# Mutating a nanobody against a fungal zinc-binding domain protein

The target is a reverse transcriptase zinc-binding domain-containing protein from Sordariomycetes, possibly a single domain of it. The site combines helices and loops, mixing hydrophobic side chains with polar and charged ones.

Target sequence: MDLSKRHSAILVQLRTEKIGLRDFLFKRKVPDITDPKCSCGERRQTVLHVLFQCRQFKDLRNQELGRIPGRGNLRAVLNKRKTAIKAIRFIEQTQILGQFRIER

Starting nanobody: QVQLVESGGALVQPGGSLRLSCAASGFAVSDYFMRWYRQAPGKEREWVAGMFGRIGVLSYEDSVKGRFTISRDDARNTVYLQMNSLKPEDTAVYYCNVNFRGEYWGQGTQVTVSS

The two are predicted to dock like this:
Amino acid sequence: MDLSKRHSAILVQLRTEKIGLRDFLFKRKVPDITDPKCSCGERRQTVLHVLFQCRQFKDLRNQELGRIPGRGNLRAVLNKRKTAIKAIRFIEQTQILGQFRIER
Amino acid sequence: QVQLVESGGALVQPGGSLRLSCAASGFAVSDYFMRWYRQAPGKEREWVAGMFGRIGVLSYEDSVKGRFTISRDDARNTVYLQMNSLKPEDTAVYYCNVNFRGEYWGQGTQVTVSS
């Protein structure tokens, strides 16, 4: 894969859904995460939710993802190089992964 | 040290206007997704507006769209929320928020819209 190390790691995290979003962190019982809710009000902050549904990111999504093939289908987007790159860049620009504190 | 300090909350009549400020230190507001939230008594905190720093994209919750405007002053490292046509349902404590190696919140500023 021609992706940077950081982008490759994000792609793996998106595909496995083992990623610093509240749904996963809550299921892993991370101490400061008391529920899986997104701050937009939806009940679960999942990869699908952030990429395609969360209203906080509606305008960013329109600008950065546009109308990609397979919208709403996580596997379709993440299994094609062009759409996966857009999803990775979108996730980076949301800075949502920064919600989980990195020690040091 | 990351710090966010909100100010500008006040008591205003319905139909009035306020401008809230969020002074930031420890990072440049131009590089981050800066957000405003609010929390009314007895309710969960809810997202109001956001500004994607580097690309300048703005987003608003539907109930405030057209009435509220988020902006920033990079020289003062400050984010603003201009609130026009205020309604009693806008009464809340308003918080600014950033994800910068962890999630940070200000202490909040009280906005009260009442006759």

All structures and outcomes here are computed, and none has been checked by experiment. Numbering is sequential along each chain, and residues are the binder's unless marked as the target's.

Initially, the first binding loop, CDR1, meets target Q95 through D31, Y32 and F33. In CDR2, F52, I55, V57 and S59 cover target F57, D59 and L60. CDR3 lies along target G98 and Q99, while framework W47 rests on target R55 and Q56. Each design is made from, and compared with, the current lead, beginning with this nanobody.

## Y32W+F52Y+S59F

Problem: Would Y32W+F52Y+S59F be a step backward?

Solution: Yes, predicted binding worsens sharply. In the lead, Y32 touches target Q95, F52 covers target F57 and L60, and S59 hydrogen-bonds to target D59. All three grow, so crowding is plausible, but the design has no reliable pose to inspect.

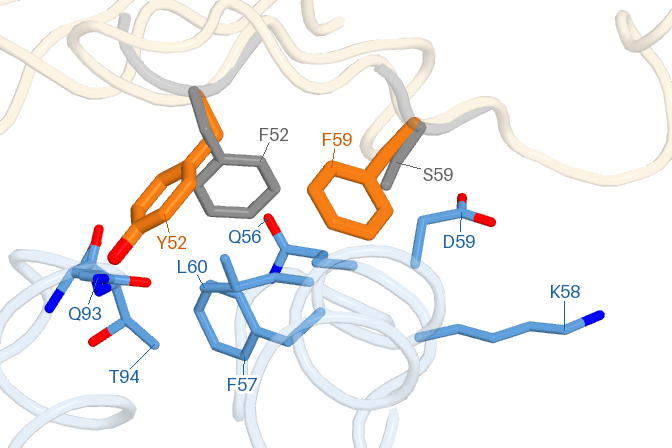
F52Y+S59F overlaid on the lead's pose near target F57, D59 and L60, with old side chains gray, new ones orange and target residues blue. Each close-up shows one of several predicted models, with close polar atoms joined by dashes; the text follows the consensus of the predictions, so the two can differ.

## D31N+Y32G

Problem: Is the predicted effect of D31N+Y32G on affinity positive, negative, or null?

Solution: Strongly negative. D31's backbone hydrogen bond and Y32's packing with target Q95 fade to glancing contacts, and F33 loses its backbone bond there. New contacts from R35 to target S39 and V57 to target L60 do not compensate. Glycine may loosen CDR1.

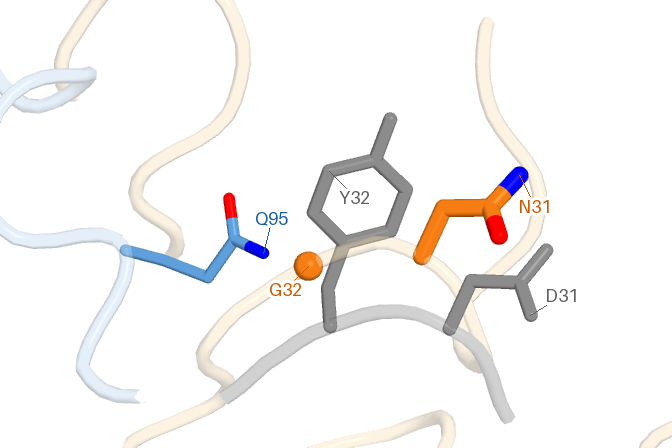
D31N+Y32G beside target Q95.

## R35P+Y104W

Problem: True or false: R35P+Y104W would boost predicted affinity.

Solution: True, predicted affinity goes up. CDR1's R35 hydrogen-bonds to target Q56, whereas P35 makes no lasting contact. Neither tyrosine nor tryptophan at CDR3 position 104 steadily touches the target, so the contacts do not explain the gain. Both mutations carry forward in the current lead.

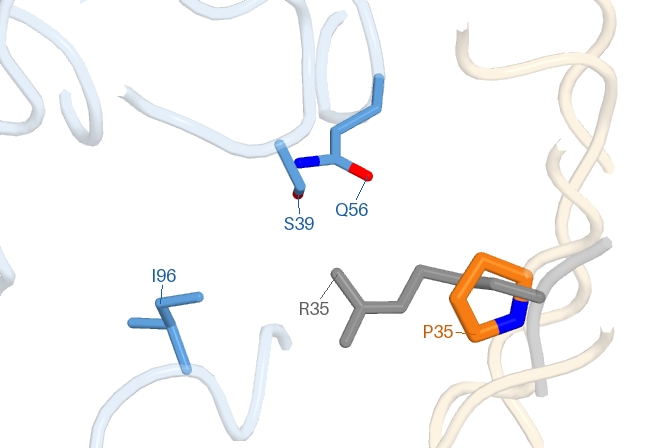
R35P near target S39, Q56 and I96.

## I55N+N99D

Problem: Does I55N+N99D affect how the nanobody binds?

Solution: It seems to: predicted binding weakens greatly, leaving no dependable pose. In the current lead, I55 rests against target Q93, and N99 against target G98 and Q99. Lost hydrophobic packing or a charge without a partner could be responsible.

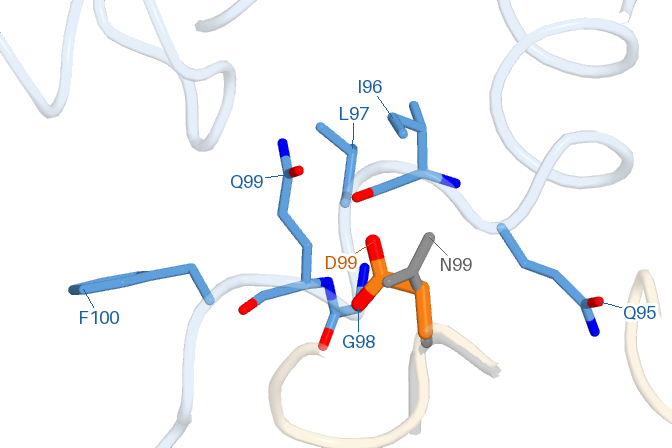
N99D overlaid on the lead's pose near target G98 and Q99.

## Y32K+F52R+V57L

Problem: Would Y32K+F52R+V57L set the binder back?

Solution: Yes, modelled binding is far worse, and the pose changes. Position 32 leaves target Q95. R52 trades target F57 and L60 for a hydrogen bond to target Q56 and contact with target I96. Position 57 moves from target D59 to target F57 and T94. Arginine probably suits the hydrophobic patch poorly.

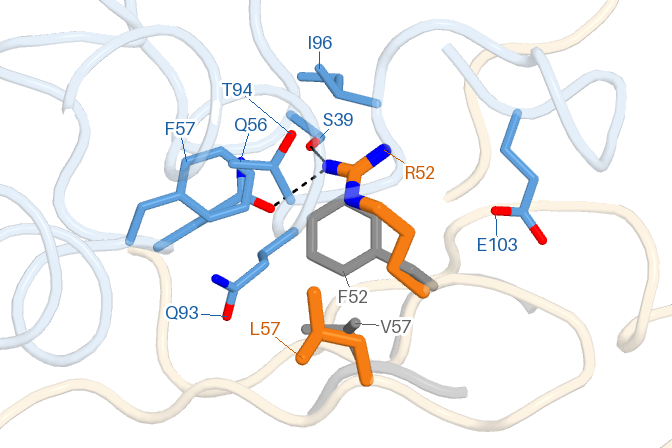
F52R+V57L near target Q56, F57, T94 and I96, with the old binder overlaid on the new pose.

## Y32F+V57Y+L58V

Problem: Is the effect of Y32F+V57Y+L58V positive, negative, or null?

Solution: Negative, with a large predicted loss and an uncertain pose. Y32, beside target Q95, loses only a hydroxyl, and L58 merely grazes target D59. V57 sits directly against that aspartate, where tyrosine may be too bulky.

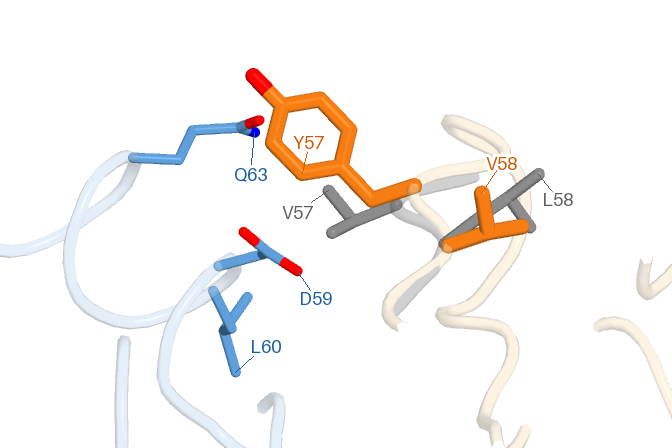
V57Y+L58V overlaid on the lead's pose near target D59, L60 and Q63.

## N99Q+F100L

Problem: True or false: N99Q+F100L would raise computed affinity.

Solution: False; computed affinity falls steeply, and no convincing pose emerges. The lead's N99 lies against target G98 and Q99, while its F100 only brushes target G98. A longer amide or a missing ring might unsettle CDR3.

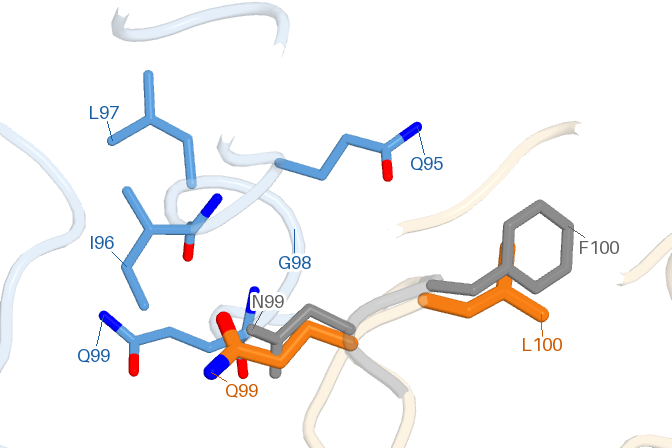
N99Q+F100L overlaid on the lead's pose near target G98 and Q99.

## D31E+S59F

Problem: Does D31E+S59F make a difference?

Solution: Apparently so: predicted binding is much weaker, with no trustworthy pose. D31's hydrogen bond to target Q95 uses its backbone, which glutamate retains. Phenylalanine, however, cannot replace S59's side-chain bond to target D59, making it the likelier cause.

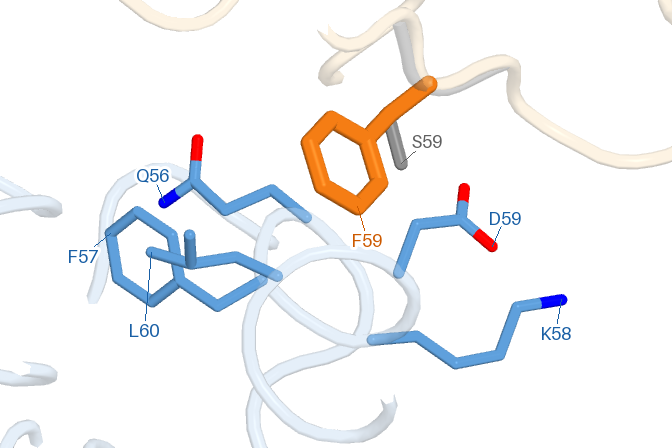
S59F overlaid on the lead's pose near target Q56 and D59.

## Y32F+F33L+V57T

Problem: Would Y32F+F33L+V57T be a step backward?

Solution: Yes, predicted binding worsens greatly. Positions 32 and 33 keep their contacts with target Q95, but L33 packs against target T94 and Q95 instead of target F57. T57 stays on target D59 and adds a hydrogen bond to target Q63. At target Q93, a backbone bond from R54 replaces I55's packing. The added hydrogen bonds may not repay the lost packing.

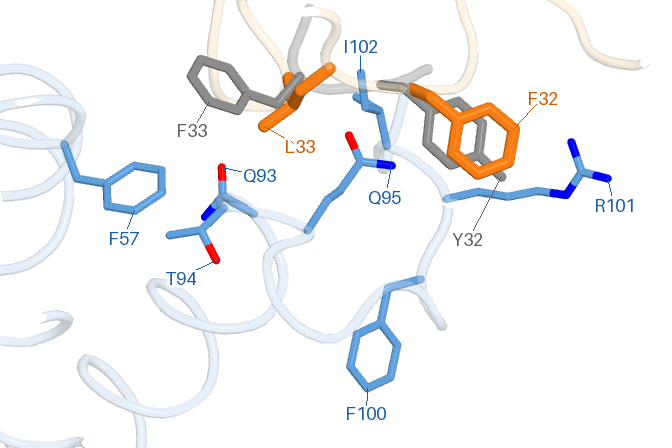
Y32F+F33L near target F57, T94 and Q95.

## F52L+G102H

Problem: Is the computed effect of F52L+G102H on affinity positive, negative, or null?

Solution: Heavily negative, and the pose is unresolved. The lead's F52 covers target F57 and L60, and its G102 bonds backbone to backbone with target G98. Leucine may cover the patch less well than a ring, though histidine's effect cannot be separated.

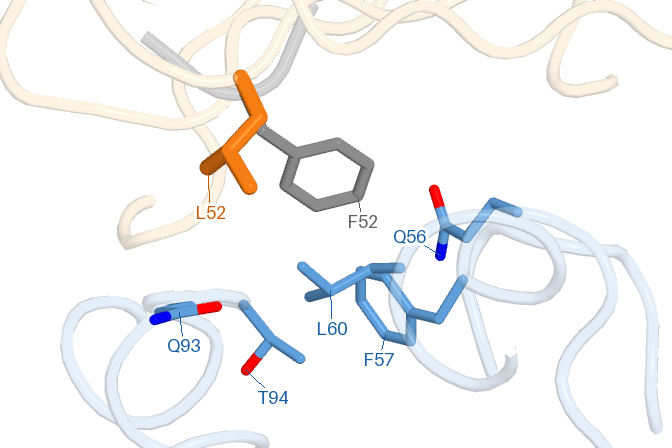
F52L overlaid on the lead's pose near target F57 and L60.

## Y32N+S59R

Problem: True or false: Y32N+S59R would strengthen modelled binding.

Solution: False; modelled affinity drops sharply. N32 loses target Q95. Arginine might seem a natural partner for target D59, but the nanobody sits differently, with R59 forming a salt bridge to target D32 and a hydrogen bond to the backbone of target P31. Perhaps it is too long for serine's place.

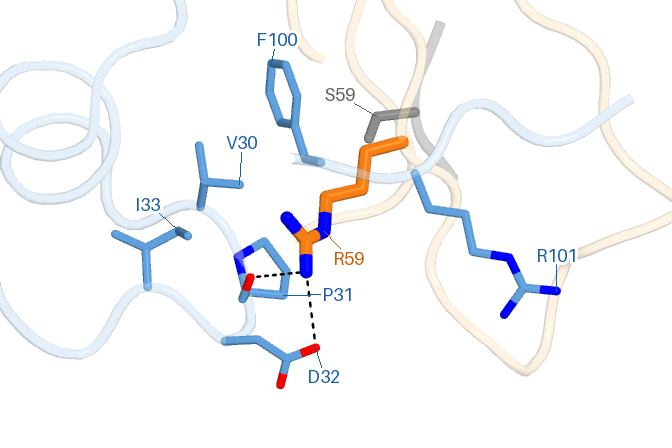
S59R near target P31 and D32, with the old binder overlaid on the new pose.

## F33Q+F52I

Problem: Does F33Q+F52I affect how the nanobody binds?

Solution: It seems to: predicted binding weakens severely, and no credible pose remains. Both of these phenylalanines meet target F57 in the current lead. Removing the rings together probably leaves that hydrophobic surface poorly covered.

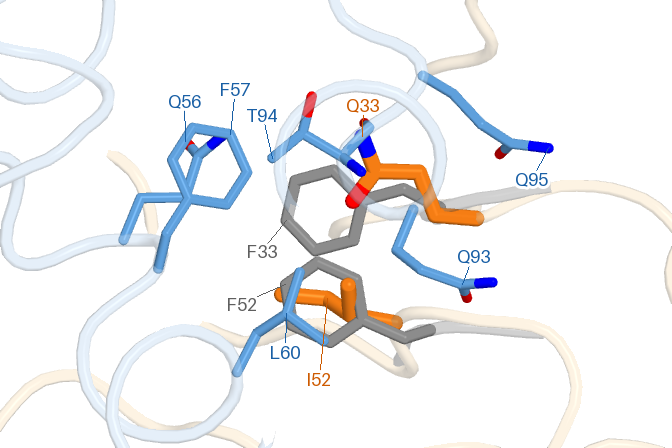
F33Q+F52I with target F57, L60 and Q95.

## D31N+I55H

Problem: Would D31N+I55H lose ground?

Solution: Yes, expected binding is far worse, with the placement in doubt. In the lead, D31's backbone bonds to target Q95 and I55 touches target Q93. Histidine, like asparagine earlier, may be too polar at 55, but D31N also appears in an earlier loss.

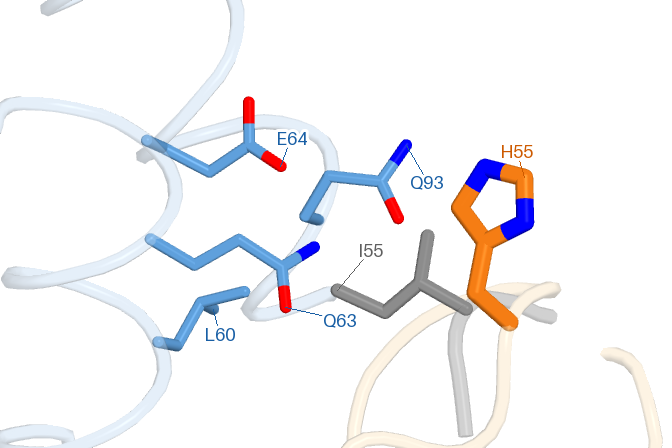
I55H with target L60, Q63, E64 and Q93.

## Y32I+R101G+E103I

Problem: Is the effect of Y32I+R101G+E103I positive, negative, or null?

Solution: Negative: predicted affinity plunges, without a reliable pose. The lead's Y32 meets target Q95, its R101 skims target G98 and R101, and its E103 packs and shares a backbone bond with target Q99. The mutations might reshape both CDR1 and CDR3.

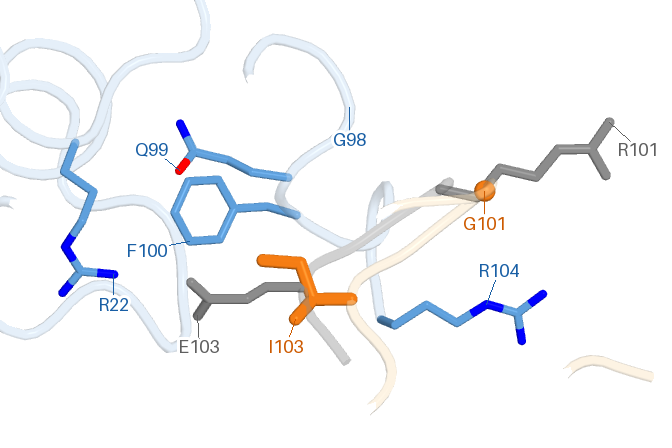
R101G+E103I with target R22, G98 and Q99.

## D31S+V57K+G102K

Problem: True or false: D31S+V57K+G102K would boost predicted affinity.

Solution: False; predicted affinity goes far down, and the pose is unsettled. In the lead, D31 and G102 make backbone bonds to target Q95 and G98, respectively, and V57 rests on target D59. Lysine complements that aspartate's charge, but may pack less neatly than valine.

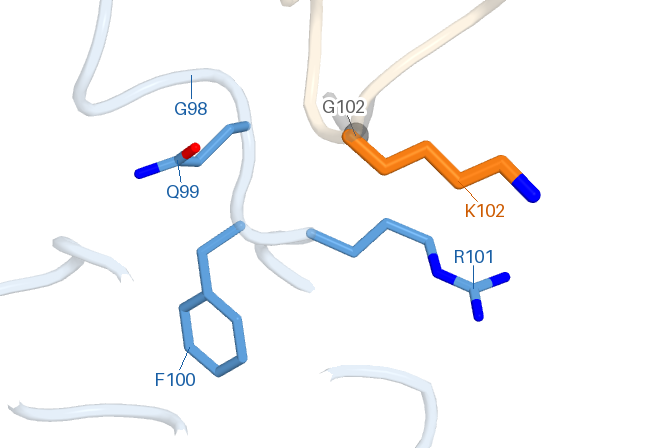
G102K overlaid on the lead's pose near target G98 and Q99.

## S59R+N99G

Problem: Does S59R+N99G change how the nanobody binds?

Solution: Seemingly so: computed binding is much weaker, with no clear pose. The design removes the hydroxyl that bonds to target D59 and the side chain lying against target G98 and Q99. Either loss could matter.

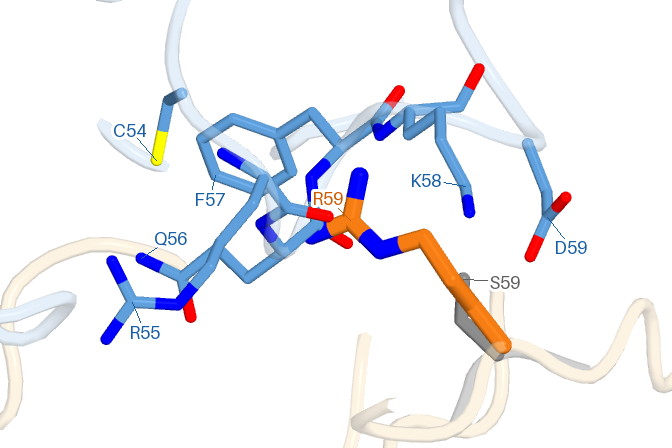
S59R overlaid on the lead's pose near target Q56, K58 and D59.

## L58K+G102L+E103D

Problem: Would L58K+G102L+E103D be a step backward?

Solution: No, a step forward in predicted binding. Position 58 still only grazes target D59. L102 gives up glycine's backbone bond to target G98 and packs against target R22, K37 and S39, plausibly using the carbon stems of the long side chains. D103 loses glutamate's contacts with target Q99.

The pose shifts: V2, F27 and Y32 gather on target I102, while Y32 leaves target Q95 and F33 loses its packing on target F57 and bond to target Q95. The new hydrophobic cluster may explain the gain, though no mutation is isolated. All three join the current lead.

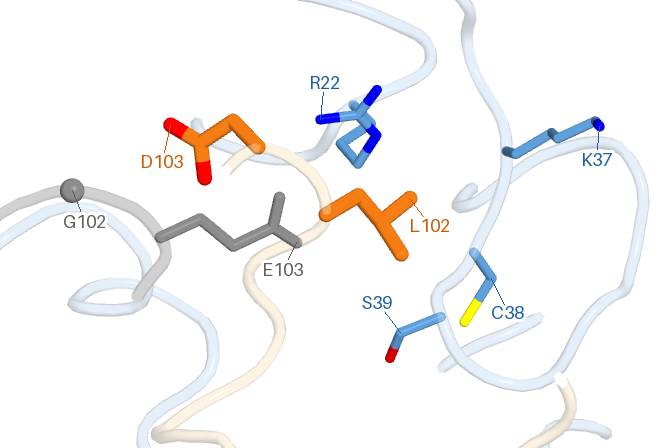
G102L+E103D near target R22, K37 and S39, with the old binder overlaid on the new pose.

## D31G+S59N

Problem: Is the predicted effect of D31G+S59N on affinity positive, negative, or null?

Solution: Strongly negative. G31 keeps the backbone bond to target Q95. S59 now hydrogen-bonds to the backbone of target Q56; N59 retains this, packs there too, and adds a bond to target D59. These contacts do not account for the loss.

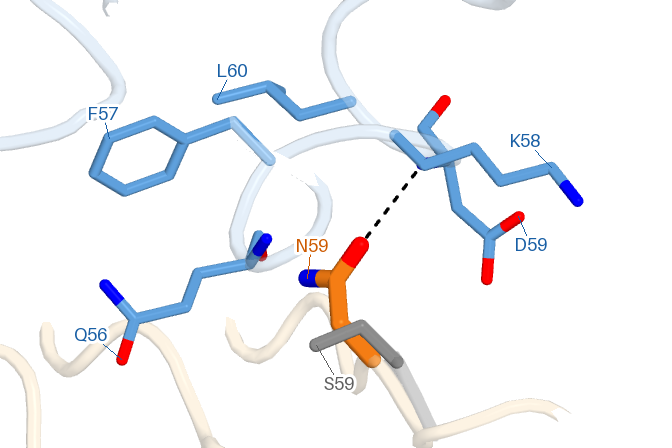
S59N near target Q56 and D59.

## What this target wants from a binder

The best design is R35P+L58K+G102L+E103D+Y104W, predicted to bind far better than the start, with a confidently modelled interface.

Final sequence: QVQLVESGGALVQPGGSLRLSCAASGFAVSDYFMPWYRQAPGKEREWVAGMFGRIGVKSYEDSVKGRFTISRDDARNTVYLQMNSLKPEDTAVYYCNVNFRLDWWGQGTQVTVSS

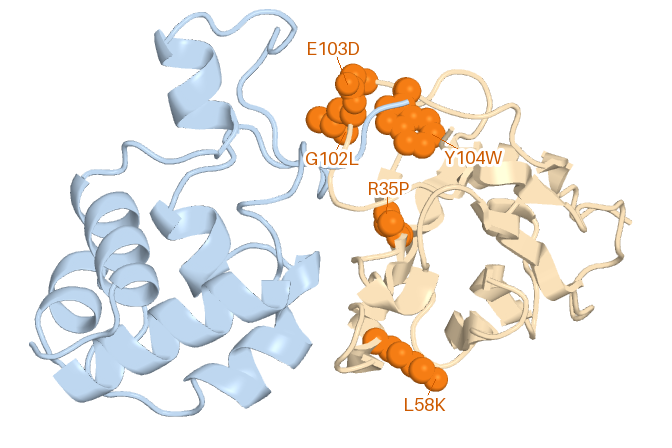
The final complex, with the target pale blue, the binder pale orange and mutated side chains as orange spheres.

The predictions favor hydrophobic cover for target F57 and L60: aromatic F52, flanked by aliphatic I55 and V57, with the binder's F100 reaching target F57, I96 and Q99. They also favor a nonpolar cluster of V2, F27, Y32 and V98 around target I102, and leucine at 102 against target R22, K37 and S39. Aromatic side chains extend the interface, with F33 and W47 on target Q56, Y37 on target S39, and W104 on target R104.

The favored polar contacts are a small serine at 59 bonding to the backbone of target Q56, D31's backbone bonding to target Q95, N99 against target Q99, and the binder's R101 bonding to the backbone of target I102.

The predictions disfavor designs that enlarge S59 or replace D31, Y32, F33, F52, I55, V57 or N99, although these mutations always come in combinations, so individual blame is uncertain. They also caution against trading packing for an extra hydrogen bond or an apparent charge match.